Scientist: The target is a bacterial heavy metal-associated domain protein, and the chain shown may be just one domain of it. Domains of this family typically bind metal ions through a pair of cysteines. The binder is a nanobody, numbered here straight along its chain rather than by an antibody scheme.
Target sequence: MKKVYKIEVDCANCANKIQDAVEKIEGVEAAKINFMLQKLTVTYAEGVDVKLKLDEIVKLAKKIEPDFVLN
Starting nanobody: QVQLVESGGGSVQAGGSLRLSCAASGSIDSGWAFGWFRQAPGKEREGVAALNPGRGRTYYADSVKGRFTVSLDNAKNTVYLQMNSLKPEDTALYYCAAWLTTPSGYSDGFQIIYWGQGTQVTVSA

Here is the predicted structure of the unmutated complex.
């Protein structure tokens, strides 16, 4: 299942670090950040609680970049 | 609905300058962002520069930072890309893009993006 989120990230290197970290989360099959478009695309594995997994993703992203916002 | 028309592409020698224009028609306000993307033969399309008027932010690819400037003329509804100190690796088809930055622009997990037709930039050594 694929979801697209509006995000705020002001550093291209930070966006790349977040993308790489999120791809490694169990239950995340793929993650892509488009820096120019300020969007995060996540493909979730089947049976994943998307709401709970999203909370995990946001917490991880904020550890990498405290100013990260997901709307 | 937004329509985008690029112009200003052409051929220049390395070290030269070009200014690309993107005329936007339709209803646009501070909820819209604009960007320039480019695609060289055999490569994926990449983001070059973007402008979000609502946040007062501009964004640049590292490869163009300090050389390119994106700007918006609200009176003309025109987005510009000023390209200075051009290099052969800047050779590409350049596209203008526009999208809503509000949550409504992300309907059902999709981001709606309007694209121009592209304008060619060729930089010779």
């Amino acid at each position: 299942m694929k979801k697209v989120y509006k995000i705020e990230v002001d550093c291209a290197n930070c966006a790349n670090k977040i993308q790489d970290a999120v791809e490694k989360i169990e239950g995340v099959e793929a993650a892509k950040i488009n820096f120019m478009l300020q969007k995060l695309t996540v493909t979730y594995a089947e049976g994943v609680d998307v709401k709970l997994k999203l909370d995990e993703i946001v917490k991880l992203a904020k550890k990498i970049e405290p100013d990260f916002v997901l709307n | 609905q937004v329509q985008l028309v690029e112009s200003g592409g052409g051929s220049v020698q390395a070290g030269g300058s070009l200014r690309l224009s993107c005329a936007a028609s339709g209803s646009i306000d501070s909820g819209w962002a604009f960007g320039w993307f480019r695609q060289a033969p055999g490569k994926e399309r990449e983001g070059v520069a973007a402008l979000n008027p609502g946040r007062g932010r501009t964004y640049y690819a590292d490869s163009v930072k300090g050389r390119f400037t994106v700007s918006l003329d609200n009176a003309k509804n025109t987005v510009y890309l000023q390209m200075n100190s051009l290099k052969p690796e800047d050779t590409a088809l350049y596209y203008c893009a526009a999208w809503l930055t509000t949550p409504s622009g992300y309907s059902d997990g999709f981001q709606i993006i309007y694209w121009g037709q592209g304008t060619q930039v060729t930089v010779s050594a």

Colleague: The target site combines a strand (Lys3 to Lys6), a loop with two acids (Glu8, Val9, Asp10), a greasy helical stretch (Phe35, Met36, Leu37), the neighbouring strand residues Gln38 and Lys39, and Asn71 at the chain's end. So it offers an oily centre with negative charge on one side and lysines on the other. The structures are computed, and every effect on binding I mention also comes from a prediction model, not from a laboratory test.

Scientist: How does the starting nanobody meet that site?

Colleague: In the model, its Phe37, Ala50, Trp99 and Ile113 cover Met36 and Leu37, while Tyr59 lies against Phe35 and Gln38. Arg55 and Arg57 in CDR2 face the acids. In CDR3, Tyr106 rests on Tyr5, Lys6 and Lys39, Thr101 gives a backbone hydrogen bond to Lys6, and Gln111 reaches Leu37 and Lys39.

Scientist: Take Gln111 first. What does Q111N do?

Colleague: Predicted affinity is lower, so the starting design stays the best so far. The Gln111 side chain hydrogen-bonds to the backbone of Leu37 and to Lys39, and also lies along Lys39. For the mutant, the model settles on no reliable placement. Asparagine carries the same amide on a shorter side chain, so it probably can't reach both partners.

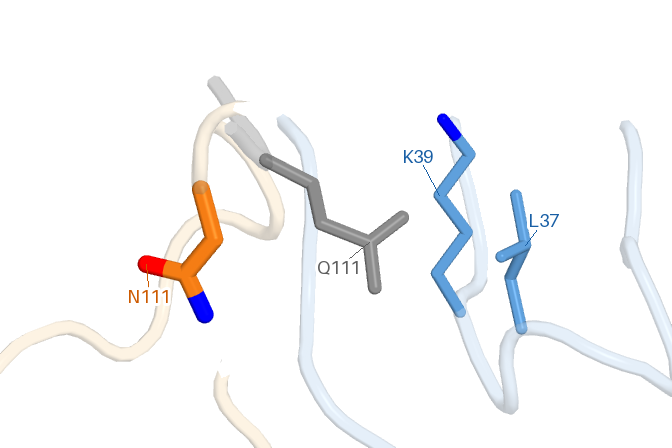
Q111N laid onto the earlier design's pose, with the old side chain in gray, the new one in orange and the target's Leu37 and Lys39 in blue. Each close-up shows one of several predicted models, with close polar atoms joined by dashes; the text counts only contacts that most of the models share.

Scientist: And if the amide goes altogether, with Q111F?

Colleague: That is predicted to be strongly advantageous, and Phe111 is carried forward. The hydrogen bonds disappear, but the ring now lies against the target's Leu37 and Lys39. A likely reason is that a large, non-polar side chain suits Leu37 better than a polar one. Nearby, the binder's Pro103 also gains contact with Lys6 and Asn71.

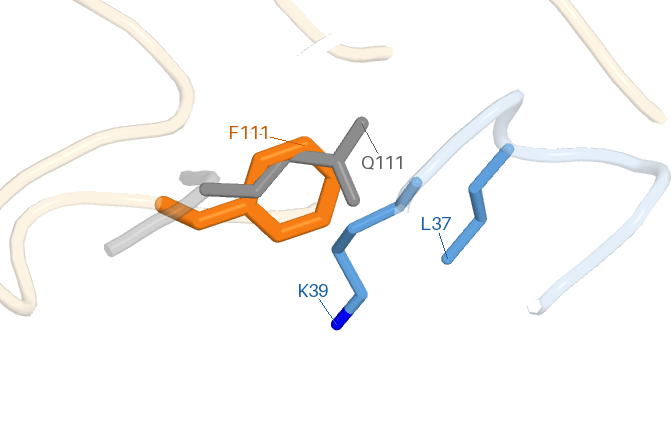
Q111F beside the target's Leu37 and Lys39.

Scientist: The next mutant has three mutations at once: R55Y, Y106K and I113L.

Colleague: It comes out far behind in the prediction, and the Phe111 design remains the best so far. Before the change, Arg55 pairs with Glu8, Tyr106 covers Val4, Tyr5, Lys6 and Lys39 and hydrogen-bonds to the backbone of Leu37, and Ile113 touches Leu37. Afterwards no dependable pose is left. Charge may be part of it: R55Y removes a positive charge facing an acid, and Y106K puts one near two lysines. The trio can't show which mutation matters most.

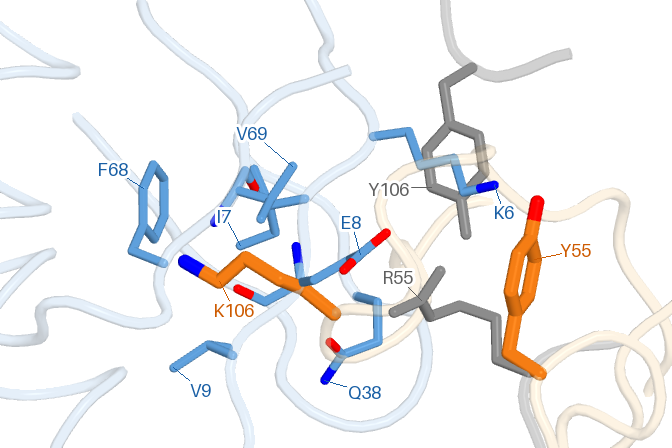
Y106K and R55Y laid onto the earlier design's pose, near target residues including Lys6, Glu8 and Gln38.

Scientist: What about Y59V, on its own?

Colleague: Predicted affinity is lower, and Tyr59 stays. Tyrosine lies against Phe35 and Gln38; valine keeps Phe35 and picks up Met36, but lets go of Gln38. Around it, Arg57 gains contact with Glu8, while Arg55 loses its packing there, Thr101 its backbone hydrogen bond to Lys6, and Pro103 its contact with Lys6. The smaller side chain probably leaves this edge less well filled.

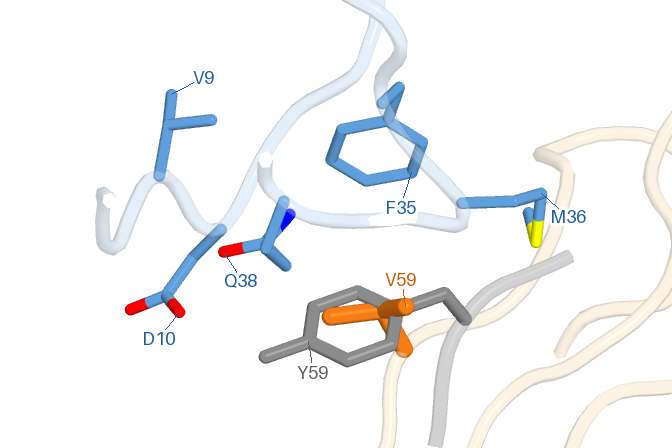
Y59V near the target's Val9, Asp10, Phe35, Met36 and Gln38.

Scientist: Gly105 sits in CDR3 without a lasting contact to the target. Does G105A matter?

Colleague: It is predicted to be damaging, so glycine remains. Alanine makes no lasting contact either. What changes is next door, where Pro103 loses both Lys6 and Asn71. The effect looks indirect, and the contacts don't show how one added methyl group causes it.

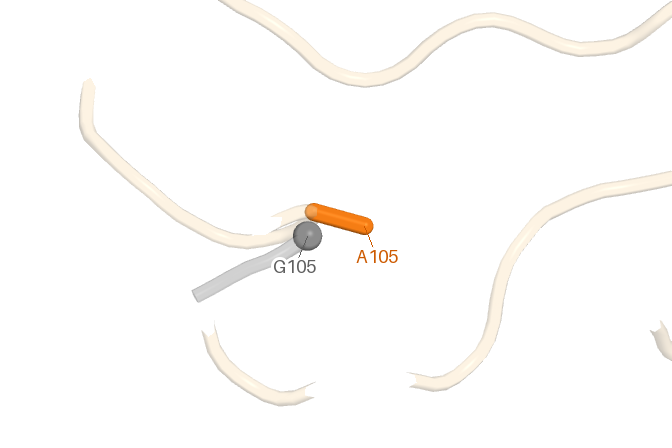
G105A in CDR3, where no target residue is close enough to be drawn.

Scientist: Then Y106S, which trades a large aromatic side chain for a very small one.

Colleague: The mutant comes out behind in the prediction, and Tyr106 is kept. Tyrosine covers four target residues, Val4, Tyr5, Lys6 and Lys39, and bonds to the backbone of Leu37. Serine only grazes Val4, the whole pose shifts, and Pro103 loses Lys6 and Asn71. Serine is presumably too small to fill the space that the ring occupied.

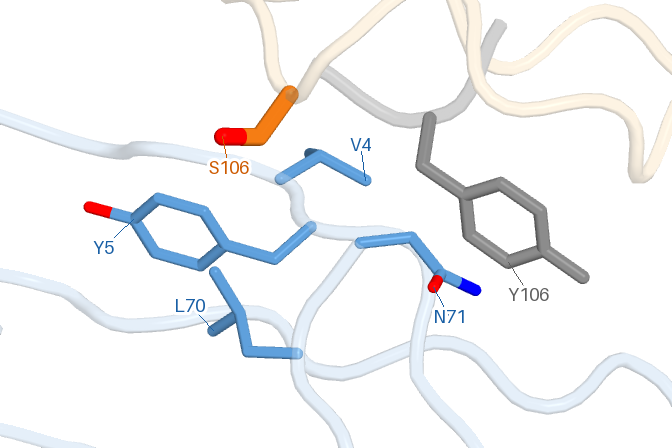
Y106S in its new pose with the old binder laid over it, near the target's Val4, Tyr5, Leu70 and Asn71.

Scientist: One position along, S107Q puts in a longer polar side chain.

Colleague: This one is tolerated: predicted affinity is about the same, and Ser107 stays in the best design so far. Both serine and glutamine do no more than brush Val4, so there is little here to win or lose.

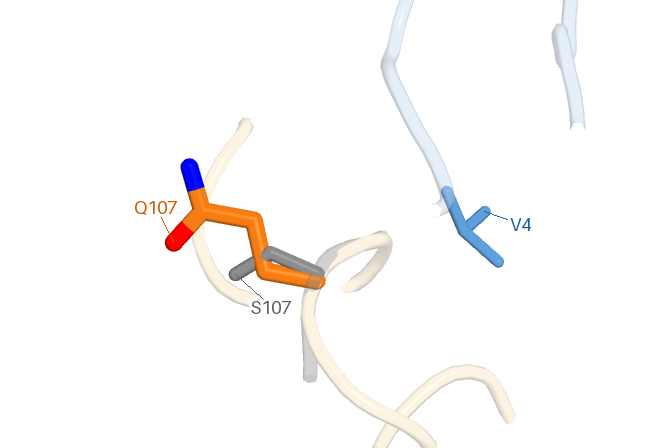
S107Q beside the target's Val4.

Scientist: Back to CDR2. What happens with R57G?

Colleague: Predicted affinity is much lower, and Arg57 stays. The arginine forms a salt bridge with Asp10. Glycine has no side chain to offer, and the model no longer finds a trustworthy pose. The simplest inference is that the target's acid has lost its positive partner.

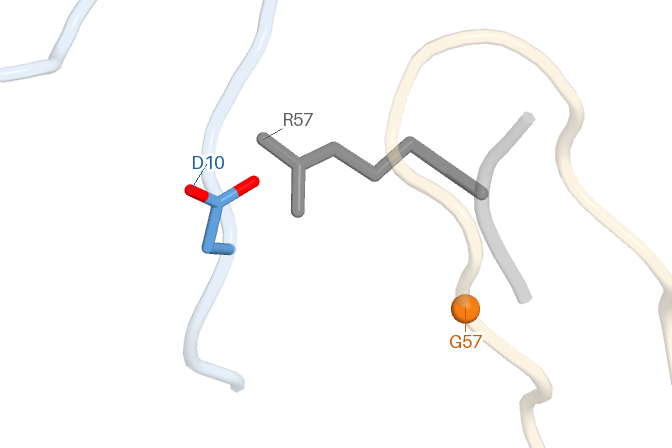
R57G beside the target's Asp10.

Scientist: Now Y59V and G105A return together, joined by A33S in CDR1.

Colleague: Together they are predicted to be advantageous, and all three are carried forward, although Y59V and G105A each came out behind alone. The pose shifts. Arg57 adds packing and a salt bridge with Glu8 and a hydrogen bond to Gln38. Val59 rests on Phe35, Ala105 just grazes Asn71, and Ser33 makes no lasting contact. There are losses too: Thr101's backbone bond to Lys6, Pro103's contact with Lys6, and Tyr106's with Tyr5. The richer arginine contacts may outweigh these, but the share of each mutation, A33S included, is unknown.

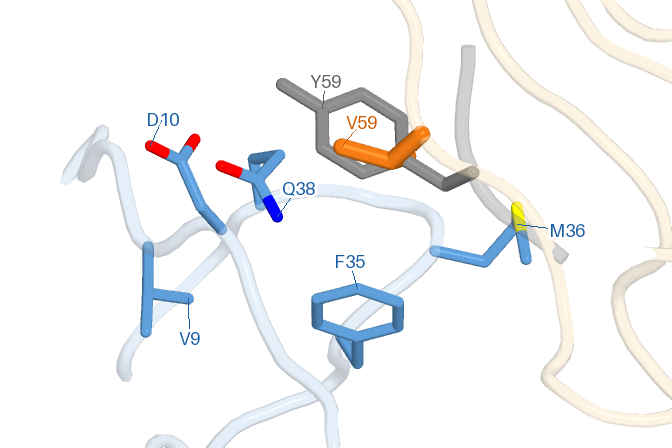
Y59V, from the mutant with A33S and G105A, near the target's Val9, Asp10, Phe35, Met36 and Gln38.

Scientist: With Val59 in place, how does V59T fare? The two side chains are close in size.

Colleague: It is predicted to be severely damaging, so valine stays. Val59 rests on Phe35, whereas the threonine mutant gets no reliable pose. Since size hardly changes, polarity is the likelier cause: threonine brings a hydroxyl group to a spot facing an oily phenylalanine.

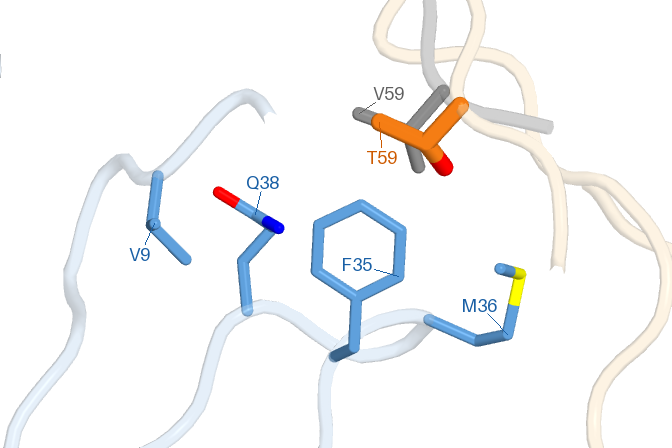
V59T near the target's Val9, Phe35, Met36 and Gln38.

Scientist: And S104E in CDR3?

Colleague: Predicted affinity falls a long way, and Ser104 is kept. This serine is bound to Asn71 twice, once backbone to backbone and once from its side chain to the Asn71 backbone. With glutamate, the model can't place the binder with any certainty. A bigger, charged side chain probably doesn't fit where a small polar one did.

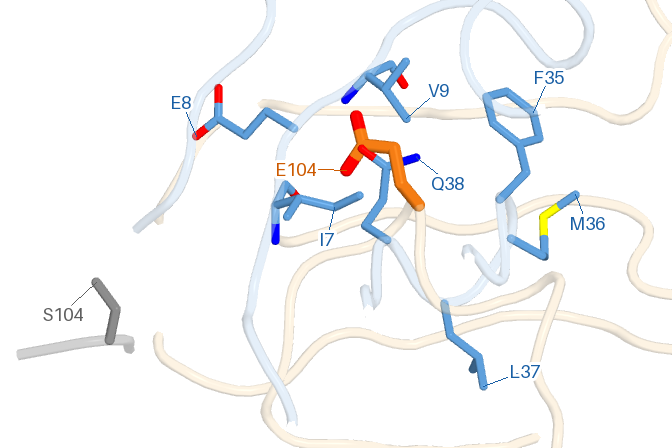
S104E laid onto the earlier design's pose, near target residues including Glu8, Phe35, Met36 and Leu37.

Scientist: The next mutant pairs W32F in CDR1 with Y106S, this time in the shifted pose.

Colleague: The pair comes out ahead in the prediction, and both mutations are carried forward. Neither position has a lasting contact with the target before or after, so the contacts don't explain the gain. They do suggest why Y106S no longer hurts: in this pose Tyr106 has already left the surface it used to cover, so serine gives up little. Whether W32F helps by itself can't be told.

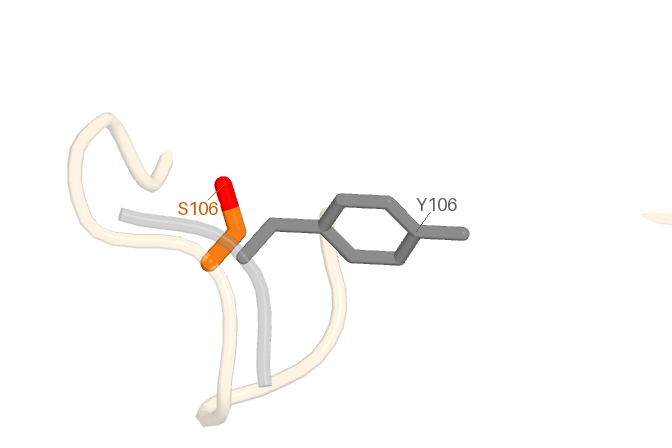
Y106S, from the mutant with W32F, where no target residue is close enough to be drawn.

Scientist: Arg57 now has more partners. Could an aromatic side chain do its job, as in R57Y?

Colleague: The prediction says no: the mutation is strongly damaging, and arginine stays. Arg57 now pairs with both Glu8 and Asp10, and hydrogen-bonds to Gln38 and to the backbone of Val9. The tyrosine mutant has no dependable pose. Tyrosine has size but no positive charge, which is probably what the two acids need.

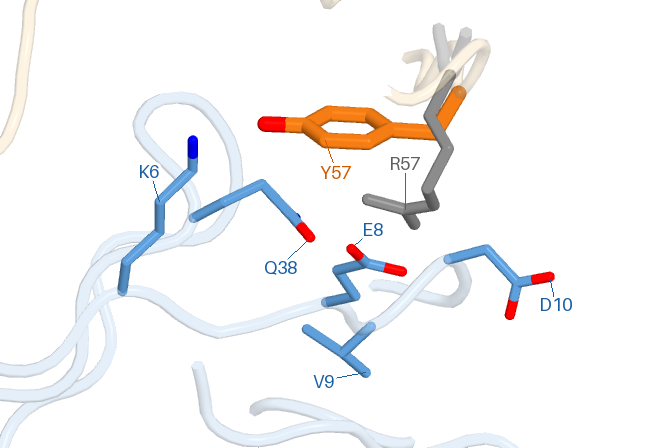
R57Y near the target's Lys6, Glu8, Val9, Asp10 and Gln38.

Scientist: What about N52A together with T101K?

Colleague: Predicted affinity is far lower, and neither mutation is kept. Asn52 only grazes Lys6, while Thr101 lies against Tyr5 and Lys6. The double mutant has no settled pose. A lysine at 101 would bring positive charge towards the target's own Lys6, a plausible source of repulsion, but the pair doesn't separate the two effects.

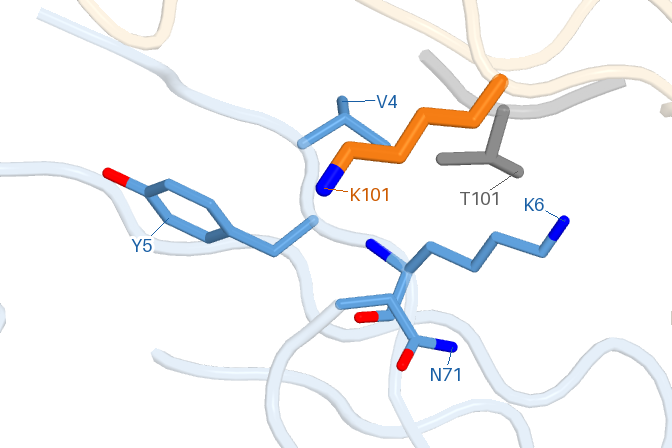
T101K laid onto the earlier design's pose, near the target's Val4, Tyr5, Lys6 and Asn71.

Scientist: Then a mutant with more aromatic bulk: S107W, F111Y and I113W.

Colleague: It comes out far behind, so Ser107, Phe111 and Ile113 all remain. In the best design so far, Ser107 gives a backbone hydrogen bond to Lys3, Phe111 covers Leu37 and Lys39, and Ile113 lightly touches Leu37. None of this survives in a pose the model trusts. Two tryptophans may simply be too bulky for this edge, though the blame can't be divided among the three.

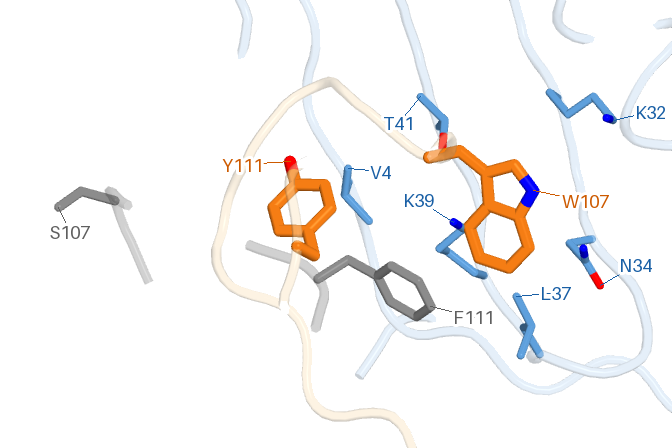
F111Y and S107W laid onto the earlier design's pose, near target residues including Val4, Leu37 and Lys39.

Scientist: R57K keeps the positive charge. It comes with S107I.

Colleague: Predicted affinity is lower, though the drop is smaller than with R57G or R57Y. Arg57 and Ser107 stay. Lysine holds the salt bridge with Asp10 but loses Glu8, Gln38 and the Val9 backbone. Ile107 still gives its backbone bond to Lys3. That points towards position 57 without proving it: charge alone seems not to replace arginine's wider set of contacts.

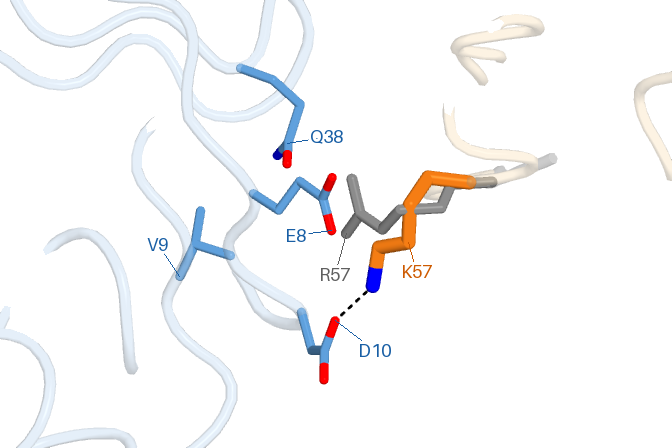
R57K, from the mutant with S107I, near the target's Glu8, Val9, Asp10 and Gln38.

Scientist: If a lysine at 101 faces Lys6 badly, an acid might do better. The mutant is T101E with P103L and S104E.

Colleague: It is still predicted to be highly damaging, and the best design so far doesn't change. Glu101 does form a salt bridge with Lys6, but gives up Tyr5. Ser104 had rested on Tyr5, and Glu104 has no lasting contact; Leu103 loses a light touch on Asn71. Further off, Gly31's backbone bond to Lys6 and Phe37's contact with Leu37 also go. One new charge pair apparently can't pay for all that, and S104E was already damaging alone, in the earlier background.

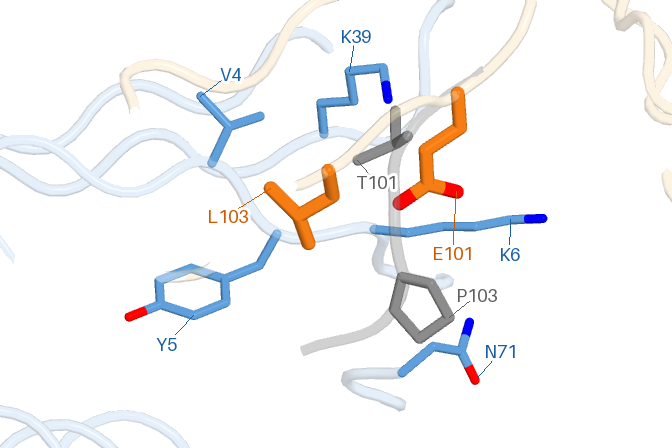
T101E and P103L, from the mutant with S104E, near the target's Val4, Tyr5, Lys6, Lys39 and Asn71.

Scientist: And A50G with S107T?

Colleague: The double mutant comes out behind, and Ala50 and Ser107 stay. Ala50 sits against Met36, and glycine, with no side chain, only skims it. Thr107 loses the backbone bond to Lys3. Val59 gains contact with Met36, which evidently isn't enough. Either mutation could be responsible.

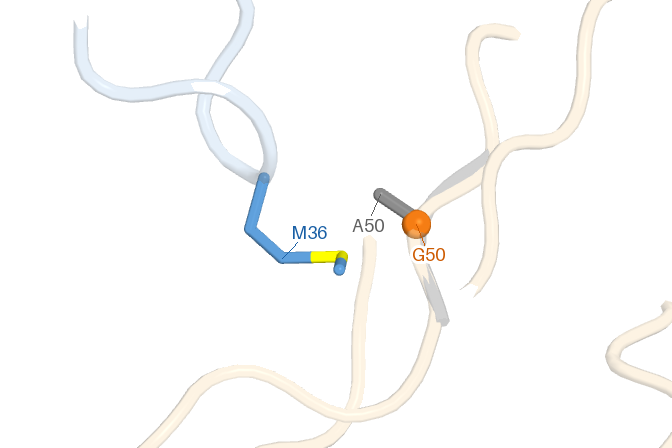
A50G, from the mutant with S107T, beside the target's Met36.

Scientist: So which design is the overall best?

Colleague: The one carrying Q111F, A33S, Y59V, G105A, W32F and Y106S. Its predicted affinity is far higher than the starting design's.
Best design: QVQLVESGGGSVQAGGSLRLSCAASGSIDSGFSFGWFRQAPGKEREGVAALNPGRGRTVYADSVKGRFTVSLDNAKNTVYLQMNSLKPEDTALYYCAAWLTTPSASSDGFFIIYWGQGTQVTVSA

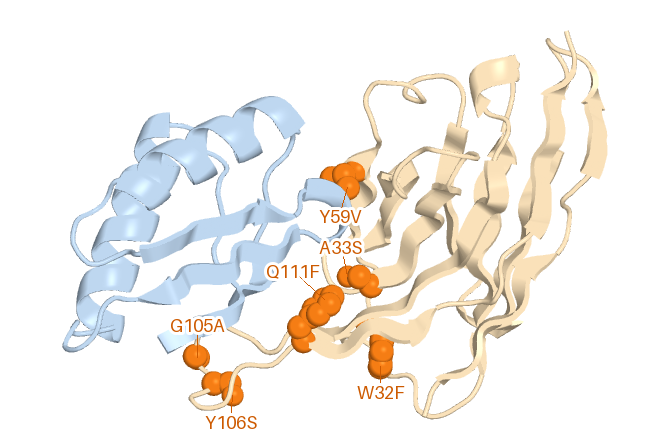
The whole final complex, with the target in pale blue, the binder in pale orange and the side chains that differ from the start as orange spheres.

Scientist: What does this target want from a binder, then?

Colleague: The predictions favor an oily centre with positive charge beside it. Phe37, Ala50, Trp99 and Phe111 cover Met36 and Leu37, and the clearest single gain is the large, non-polar phenylalanine at 111. At 59, facing Phe35, valine works in the shifted pose and threonine doesn't, so a polar group is best avoided there.

Scientist: And the charged side?

Colleague: Arginine at 57 is the firmest requirement. Glycine and tyrosine each fail badly alone, and lysine falls short in a pair. Arg55 also pairs with Glu8, but it was replaced only within a trio, so its own weight is uncertain.

Scientist: What about CDR3?

Colleague: Keep a small side chain at 104 and avoid glutamate there. Threonine at 101 touches Tyr5 and Lys6; lysine and glutamate there both appear only in failing combinations, so caution is wise rather than certainty. At 107, the useful contact in the final pose is a backbone bond to Lys3, and the side chain seems to matter less, though tryptophan and threonine both sit in mutants that lose. Above all, judge a mutation in its current pose: Y59V, G105A and Y106S are each predicted to be damaging alone, yet all three belong to the best design.